Scientist: The surface our nanobody covers is a mostly helical patch, bordered by loops, on a DUF2004 domain-containing protein from Gammaproteobacteria.

The target sequence is: MDLNKKEKALMAIKASSGTGIGECGVDLFIQHHLEELNDSDWVKAIGFKKPTNNQVLESLVFKSCWDEGLAYDFSLPHEITDYVVSVRFDESGGIEEISMEG

The starting nanobody, numbered sequentially rather than by an antibody scheme, is: QVQLQESGGGLVQAGGSLRLSCAASGRTSSISAMAWFRQTPGKEREFVAAIGWGGDWTLYADSVKGRLTISRGNAKNTVSLQMNVLKPDDTAVYYCAAFVLLSASLYAYWGQGTQVTVSS

The predicted pose of the binder on its target:
Amino acid sequence: MDLNKKEKALMAIKASSGTGIGECGVDLFIQHHLEELNDSDWVKAIGFKKPTNNQVLESLVFKSCWDEGLAYDFSLPHEITDYVVSVRFDESGGIEEISMEG
Amino acid sequence: QVQLQESGGGLVQAGGSLRLSCAASGRTSSISAMAWFRQTPGKEREFVAAIGWGGDWTLYADSVKGRLTISRGNAKNTVSLQMNVLKPDDTAVYYCAAFVLLSASLYAYWGQGTQVTVSS
Repeated sequence: MDLNKKEKALMAIKASSGTGIGECGVDLFIQHHLEELNDSDWVKAIGFKKPTNNQVLESLVFKSCWDEGLAYDFSLPHEITDYVVSVRFDESGGIEEISMEG
Repeated sequence: QVQLQESGGGLVQAGGSLRLSCAASGRTSSISAMAWFRQTPGKEREFVAAIGWGGDWTLYADSVKGRLTISRGNAKNTVSLQMNVLKPDDTAVYYCAAFVLLSASLYAYWGQGTQVTVSS
């Protein structure tokens, strides 16, 4: 696992929020969970009832690295969901895709 | 294009503080995020901290959490890095970076760097 790739991936996820890239990635992830999780789920996951979009965005944590170090997955704390926001790198170290995965 | 100018580096005793500043110019409306990286001789650049251009989120390397704070500066199109409780290991050239997110690609523009030296 490359520590700079982990931070680069999370930075890219956060930067994509509010853009067209975020519609199929982090913004979709946030909206899905705001619709599906109840207050007690949110308190367990991040310590807030009815969190704001930004509170959810700031709560994302690293979950796993796979595909020989090219894919980095992030999600909510405390395993409250199986969905992730995934960042794929190409062989040159550029970001190829940011997506919500289930 | 985006141009970046760092300032505020220097020599400081361990336990001391410095405030770095970075001014962005050019096509600043295209910036998605600003960040600080640092580099010691013979090593790759290391991520330090990032902030969304709107100031709506931050990200810190674990090694600097609680000691370094990134924020939007008071001056137009600036970001600052407040560096507290400095350690000799924080000695490095600190680079400001601007990131532009286009079609899932994250493009970086870099400043020339400013030296921070922490003496024991």

Colleague: All the structures, and every verdict on whether binding rises, falls or holds, are computed rather than measured.

Scientist: What happens with F99→W + L106→M in the binder's CDR3? F99 rests on target M11, and L106 on target A12 and I95.

Colleague: The modelled interaction gets much weaker, and no reliable complex emerges. The larger tryptophan may crowd M11, but either replacement could be responsible.

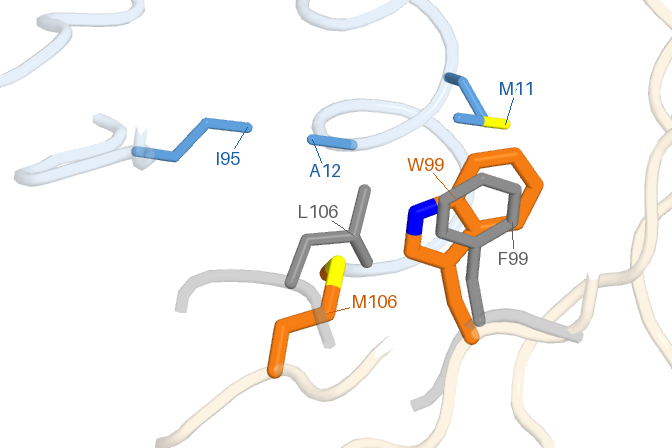
F99→W + L106→M laid onto the earlier pose near target M11, A12 and I95, with old side chains gray, new ones orange and target residues blue. Throughout, dashed lines are the polar contacts of just the one model drawn; the description keeps to bonds found in a majority of the models.

Scientist: In CDR2, W57 covers target M11, K14 and A15 and hydrogen-bonds to the K14 backbone. What about W57→Y?

Colleague: That mutant is predicted to bind far worse, with no dependable placement. Tyrosine is aromatic too, but probably cannot reproduce both the indole's broad face and its hydrogen bond.

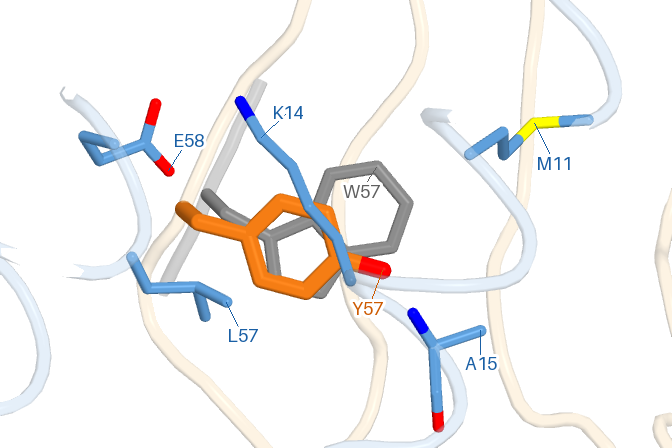
W57→Y beside target M11, K14, A15, L57 and E58.

Scientist: And A50→E + L106→I? A50 in CDR2 touches target M11, while L106 meets target A12 and I95.

Colleague: Predicted binding falls sharply, and the arrangement becomes uncertain. Burying a charge against methionine could be costly, though the isoleucine may contribute.

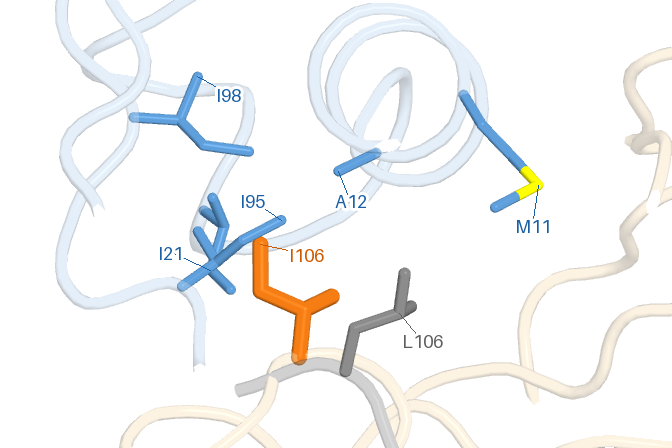
L106→I near target M11, A12, I21, I95 and I98.

Scientist: L59 in CDR2 lies against target E7, L10 and M11. How does L59→I fare?

Colleague: The modelled interaction gets stronger, making this the best design so far. I59 keeps L10 and M11 and trades E7 for K14. Branching nearer the backbone may fit this face of the helix more closely.

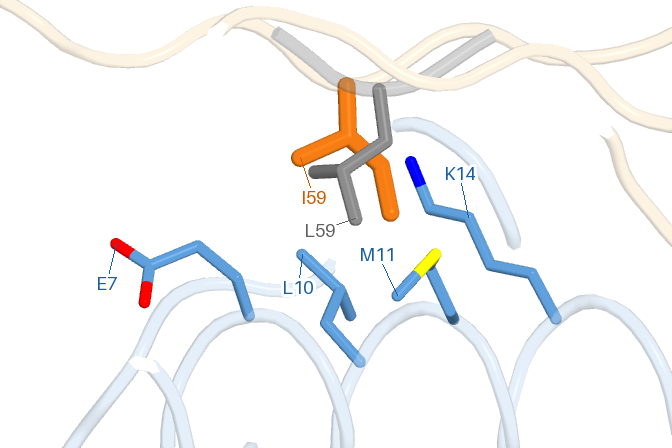
L59→I beside target E7, L10, M11 and K14.

Scientist: With I59 in place, what does A104→G do? That CDR3 alanine only grazes target I21, I95 and E96.

Colleague: Predicted binding is about the same, so alanine stays. Glycine still brushes I21 and I95, while binder L106 loses target K8 and I95. The methyl group seems to contribute little in this design.

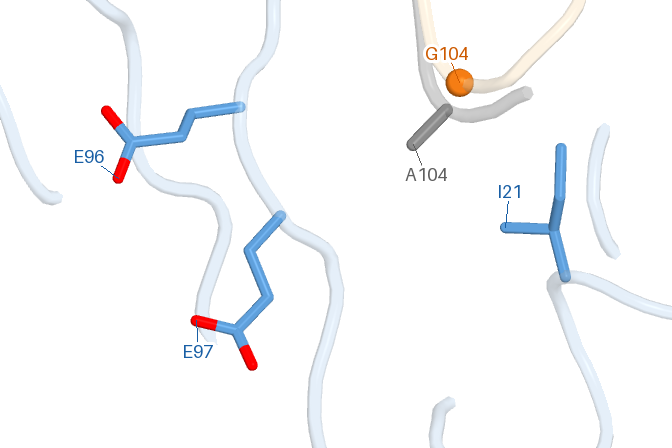
A104→G near target I21, E96 and E97.

Scientist: S32 in CDR1 has marginal contact with target A15. What about S32→Q?

Colleague: It is predicted to bind much worse. Glutamine only skims target A15 and T19, while binder L101 leaves target A15 and S16 for T19, among other rearrangements. The longer side chain may disturb the neighbouring CDR3.

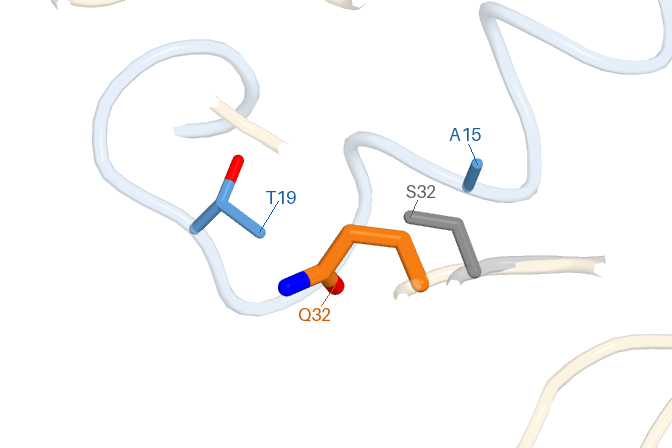
S32→Q near target A15 and T19.

Scientist: And S103→L, where the CDR3 serine just brushes target I21?

Colleague: The modelled interaction is essentially unchanged, and serine stays. Leucine hardly reaches I21 either, so its extra hydrophobic surface probably goes unused.

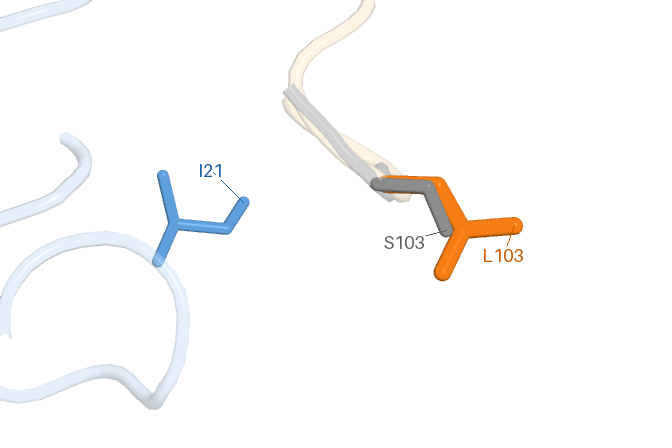
S103→L near target I21.

Scientist: L101 in CDR3 sits against target A15, S16 and I21. What does L101→Q do?

Colleague: This mutant is predicted to bind better and becomes the best design so far. Glutamine keeps those contacts and adds hydrogen bonds to the target backbone at A12 and S16. Binder A104 also gains target E97 and I98, although binder L106 loses target I95. The amide probably satisfies backbone groups that leucine can only cover.

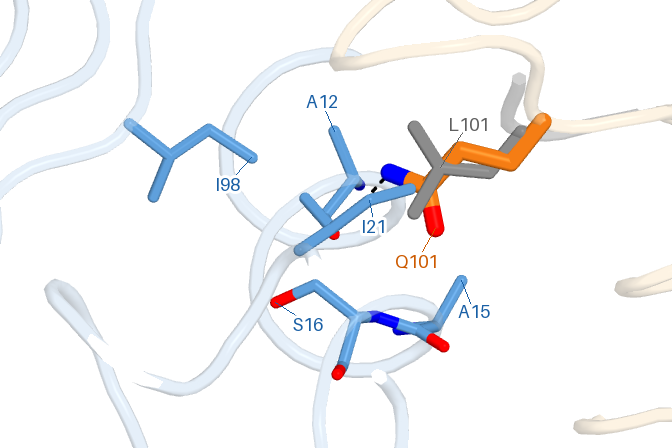
L101→Q among target A12, A15, S16, I21 and I98.

Scientist: From there, what about A50→S + A104→V? A50 touches target M11, and A104 now meets target E97 and I98.

Colleague: The modelled interaction gets far weaker, with no convincing complex. A hydroxyl beside M11 or extra bulk at binder position 104 could be the cause, and this pair cannot separate them.

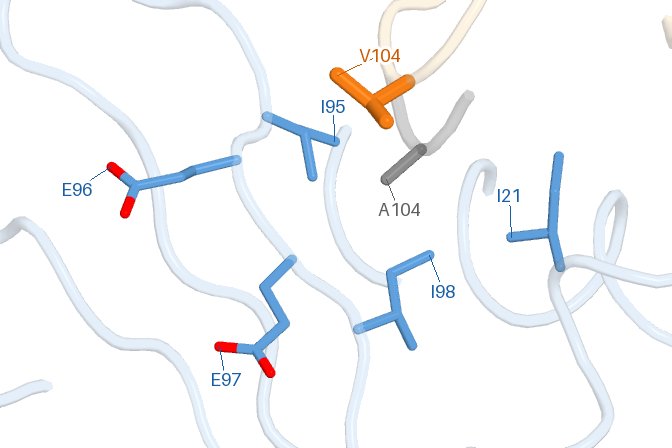
A104→V laid onto the earlier pose near target I21, I95, E96, E97 and I98.

Scientist: How about S103→D + S105→T in CDR3? S103 grazes target I21, while S105 touches target I95 and hydrogen-bonds to its backbone.

Colleague: The pair is predicted to bind better, and both carry forward in the best design so far. T105 keeps the hydrogen bond and rests on target G94, while D103 only skims target I21 and I95. Binder A104 loses target E97, and binder L106 loses target K8. Threonine's methyl may help seat the loop, but neither replacement can be credited alone.

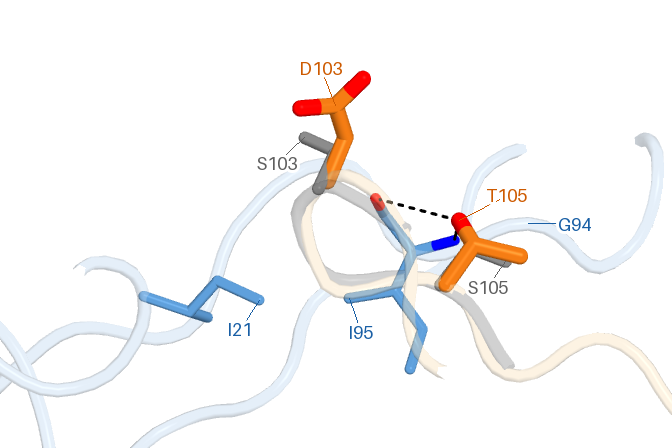
S103→D + S105→T near target I21, G94 and I95.

Scientist: I59 contacts target L10, M11 and K14. What does the reversal I59→L do in this design?

Colleague: Predicted binding is much worse. Leucine keeps L10 and M11 but loses K14, and the binder settles differently. Its A33, A50 and W57 all lose target M11, and its D62 approaches the like-charged target E7. Side-chain shape here apparently helps position the whole binder.

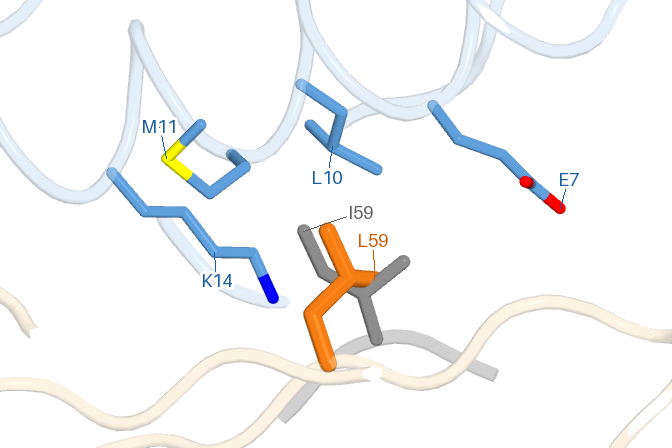
I59→L beside target E7, L10, M11 and K14.

Scientist: And I59→V, starting from those same three contacts?

Colleague: The modelled interaction gets weaker, though less drastically. Valine keeps all three and adds target E7, but binder A33 loses target M11. Valine shares isoleucine's branching and is one carbon shorter, which suggests that both branching and length matter.

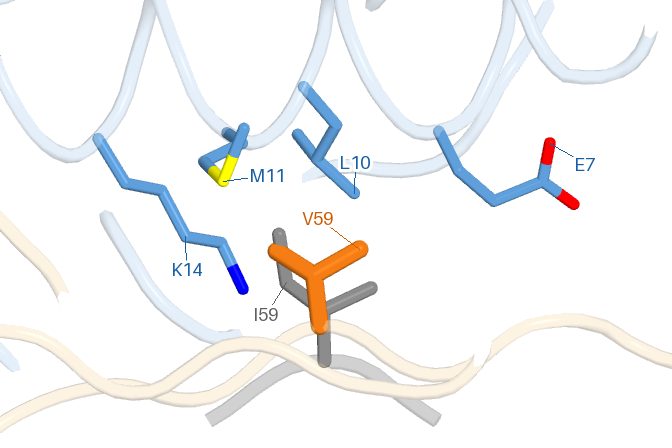
I59→V beside target E7, L10, M11 and K14.

Scientist: A33 in CDR1 touches target M11, and the backbone of D56 in CDR2 hydrogen-bonds to target N54. What about A33→G + D56→T?

Colleague: That mutant is predicted to bind far worse, and its placement is unreliable. Glycine removes a methyl beside M11 and threonine might reshape CDR2, so either could matter.

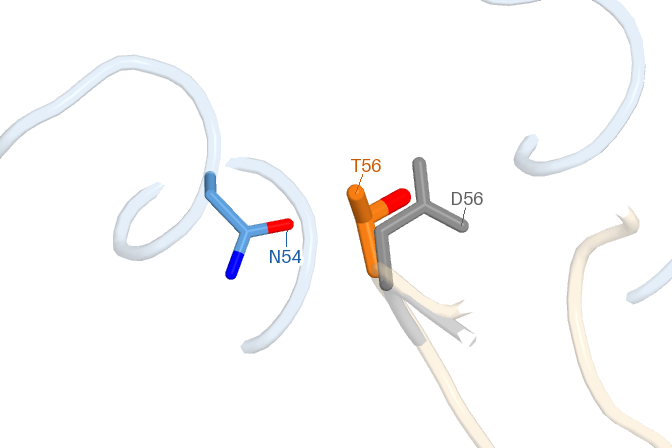
D56→T near target N54.

Scientist: What does F99→M do, given the ring's contact with target M11?

Colleague: The modelled interaction weakens greatly, leaving no trustworthy structure. Methionine is hydrophobic but flexible, so a rigid, flat ring may be what fits against M11.

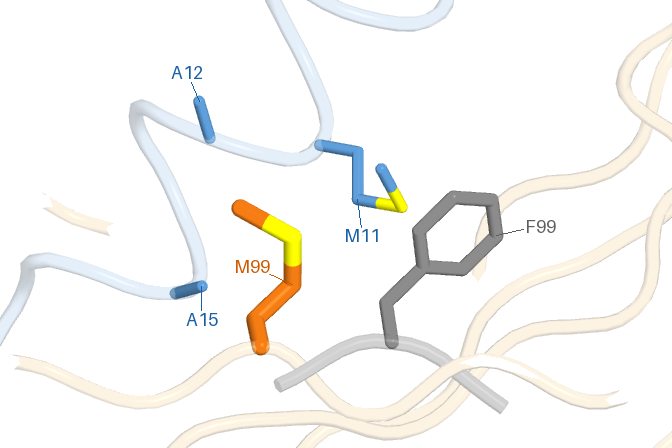
F99→M near target M11, A12 and A15.

Scientist: Q101 contacts target A15, S16 and I21 and hydrogen-bonds to the A12 and S16 backbone. How does Q101→L fare?

Colleague: It is predicted to bind much worse. Leucine keeps the three contacts but cannot form those bonds. Binder A104 also loses target I95 and I98, and binder T105 loses target G94. That supports the idea that the amide anchors CDR3.

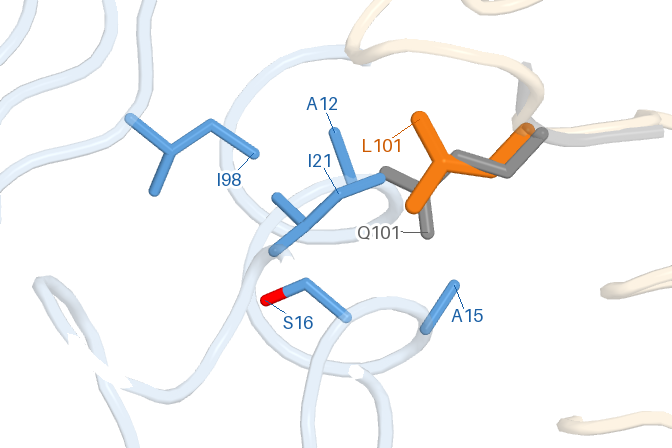
Q101→L among target A12, A15, S16, I21 and I98.

Scientist: And F99→R, again replacing the ring that lies on target M11?

Colleague: Predicted binding drops steeply, with no credible complex. A charge probably suits this nonpolar spot poorly, and arginine, like methionine, lacks the ring's shape.

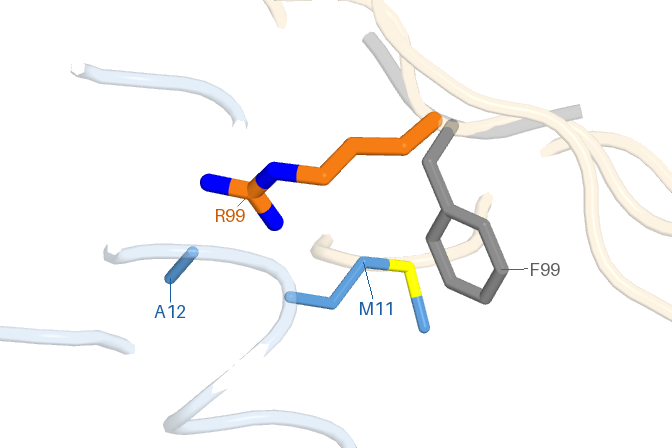
F99→R laid onto the earlier pose near target M11 and A12.

Scientist: W57 now spans target M11, K14, A15 and E58, with its hydrogen bond to the K14 backbone. What about W57→M?

Colleague: The modelled interaction gets far weaker, and the binder's position is uncertain. Methionine has neither the broad face nor the hydrogen-bond donor. Together with the tyrosine result, this suggests a specific need for the indole.

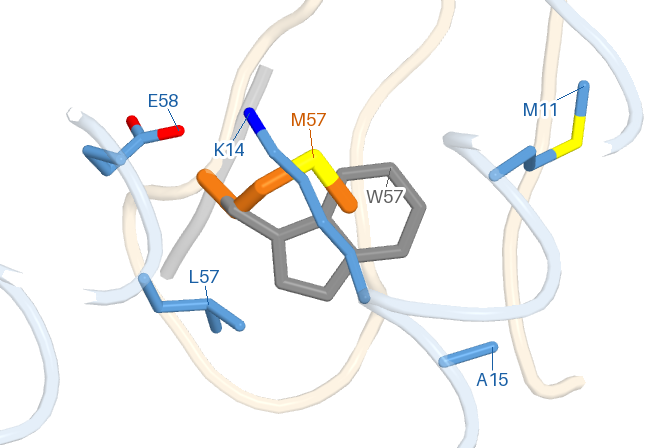
W57→M laid onto the earlier pose near target M11, K14, A15, L57 and E58.

Scientist: A104 sits against target I95 and I98. What happens with A104→Y?

Colleague: That mutant is predicted to bind much worse. Tyrosine keeps both and adds target I21, E96 and E97. However, binder W57 and Q101 lose their hydrogen bonds to the target's K14 and S16 backbone, and binder A33 loses target M11. The ring may wedge the binder away from the helix, costing more than its added contacts return.

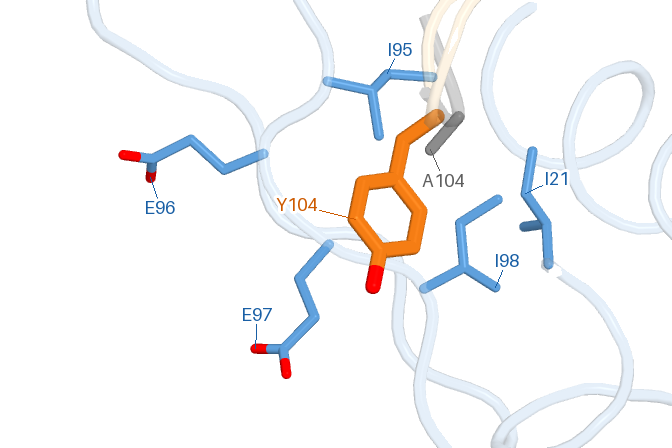
A104→Y among target I21, I95, E96, E97 and I98.

Scientist: What about T105→S + L106→D? T105 touches target G94 and hydrogen-bonds to the I95 backbone, while L106 rests on target M11 and A12.

Colleague: The modelled interaction gets much weaker, and the binder moves. S105 loses the hydrogen bond. D106 forms a salt bridge with target K8 but sits near the like-charged target D2, and the backbone bonds from framework R45 and F47 to target N4 disappear. Since earlier designs accommodate S105, I suspect the aspartate, though it is not isolated.

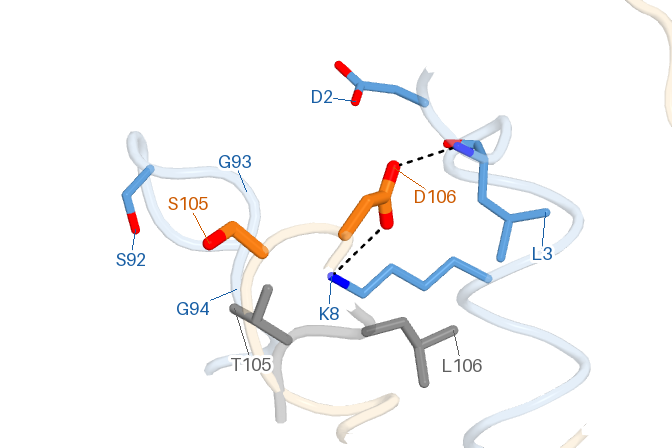
T105→S + L106→D, with the old binder laid onto the new pose, near target D2, L3, K8, S92, G93 and G94.

Scientist: Which design is best overall?

Colleague: The one carrying L59→I + L101→Q + S103→D + S105→T. It is predicted to bind far better than the start, with a confidently modelled interface.

Its sequence is: QVQLQESGGGLVQAGGSLRLSCAASGRTSSISAMAWFRQTPGKEREFVAAIGWGGDWTIYADSVKGRLTISRGNAKNTVSLQMNVLKPDDTAVYYCAAFVQLDATLYAYWGQGTQVTVSS

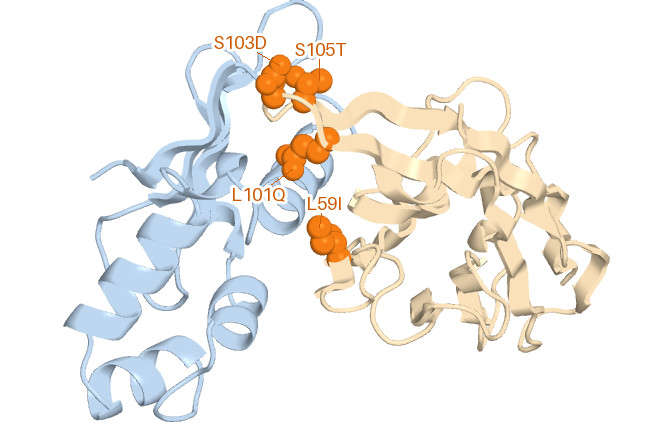
The whole final complex, with the target pale blue, the binder pale orange and side chains that differ from the start as orange spheres.

Scientist: So what does this target want from a binder?

Colleague: The predictions favor a close, nonpolar enclosure of target M11, formed by binder A33, F47, A50, W57, I59, F99 and L106. The clearest preferences there are tryptophan at 57, isoleucine at 59 and phenylalanine at 99. The others are never changed alone, so their requirements are less certain.

Around that core, the predictions favor hydrogen bonds to the target backbone: binder W57 to K14, Q101 to A12 and S16, and T105 to I95, with T105 supported only alongside D103. The binder's own backbone bonds to target N4, K14, N54 and E58 look worth preserving too. Binder position 103 seems tolerant, while 32 and 104 are best kept small. Avoid charges beside target M11, and avoid bulk that gains contacts at the rim while loosening the hold on the helix.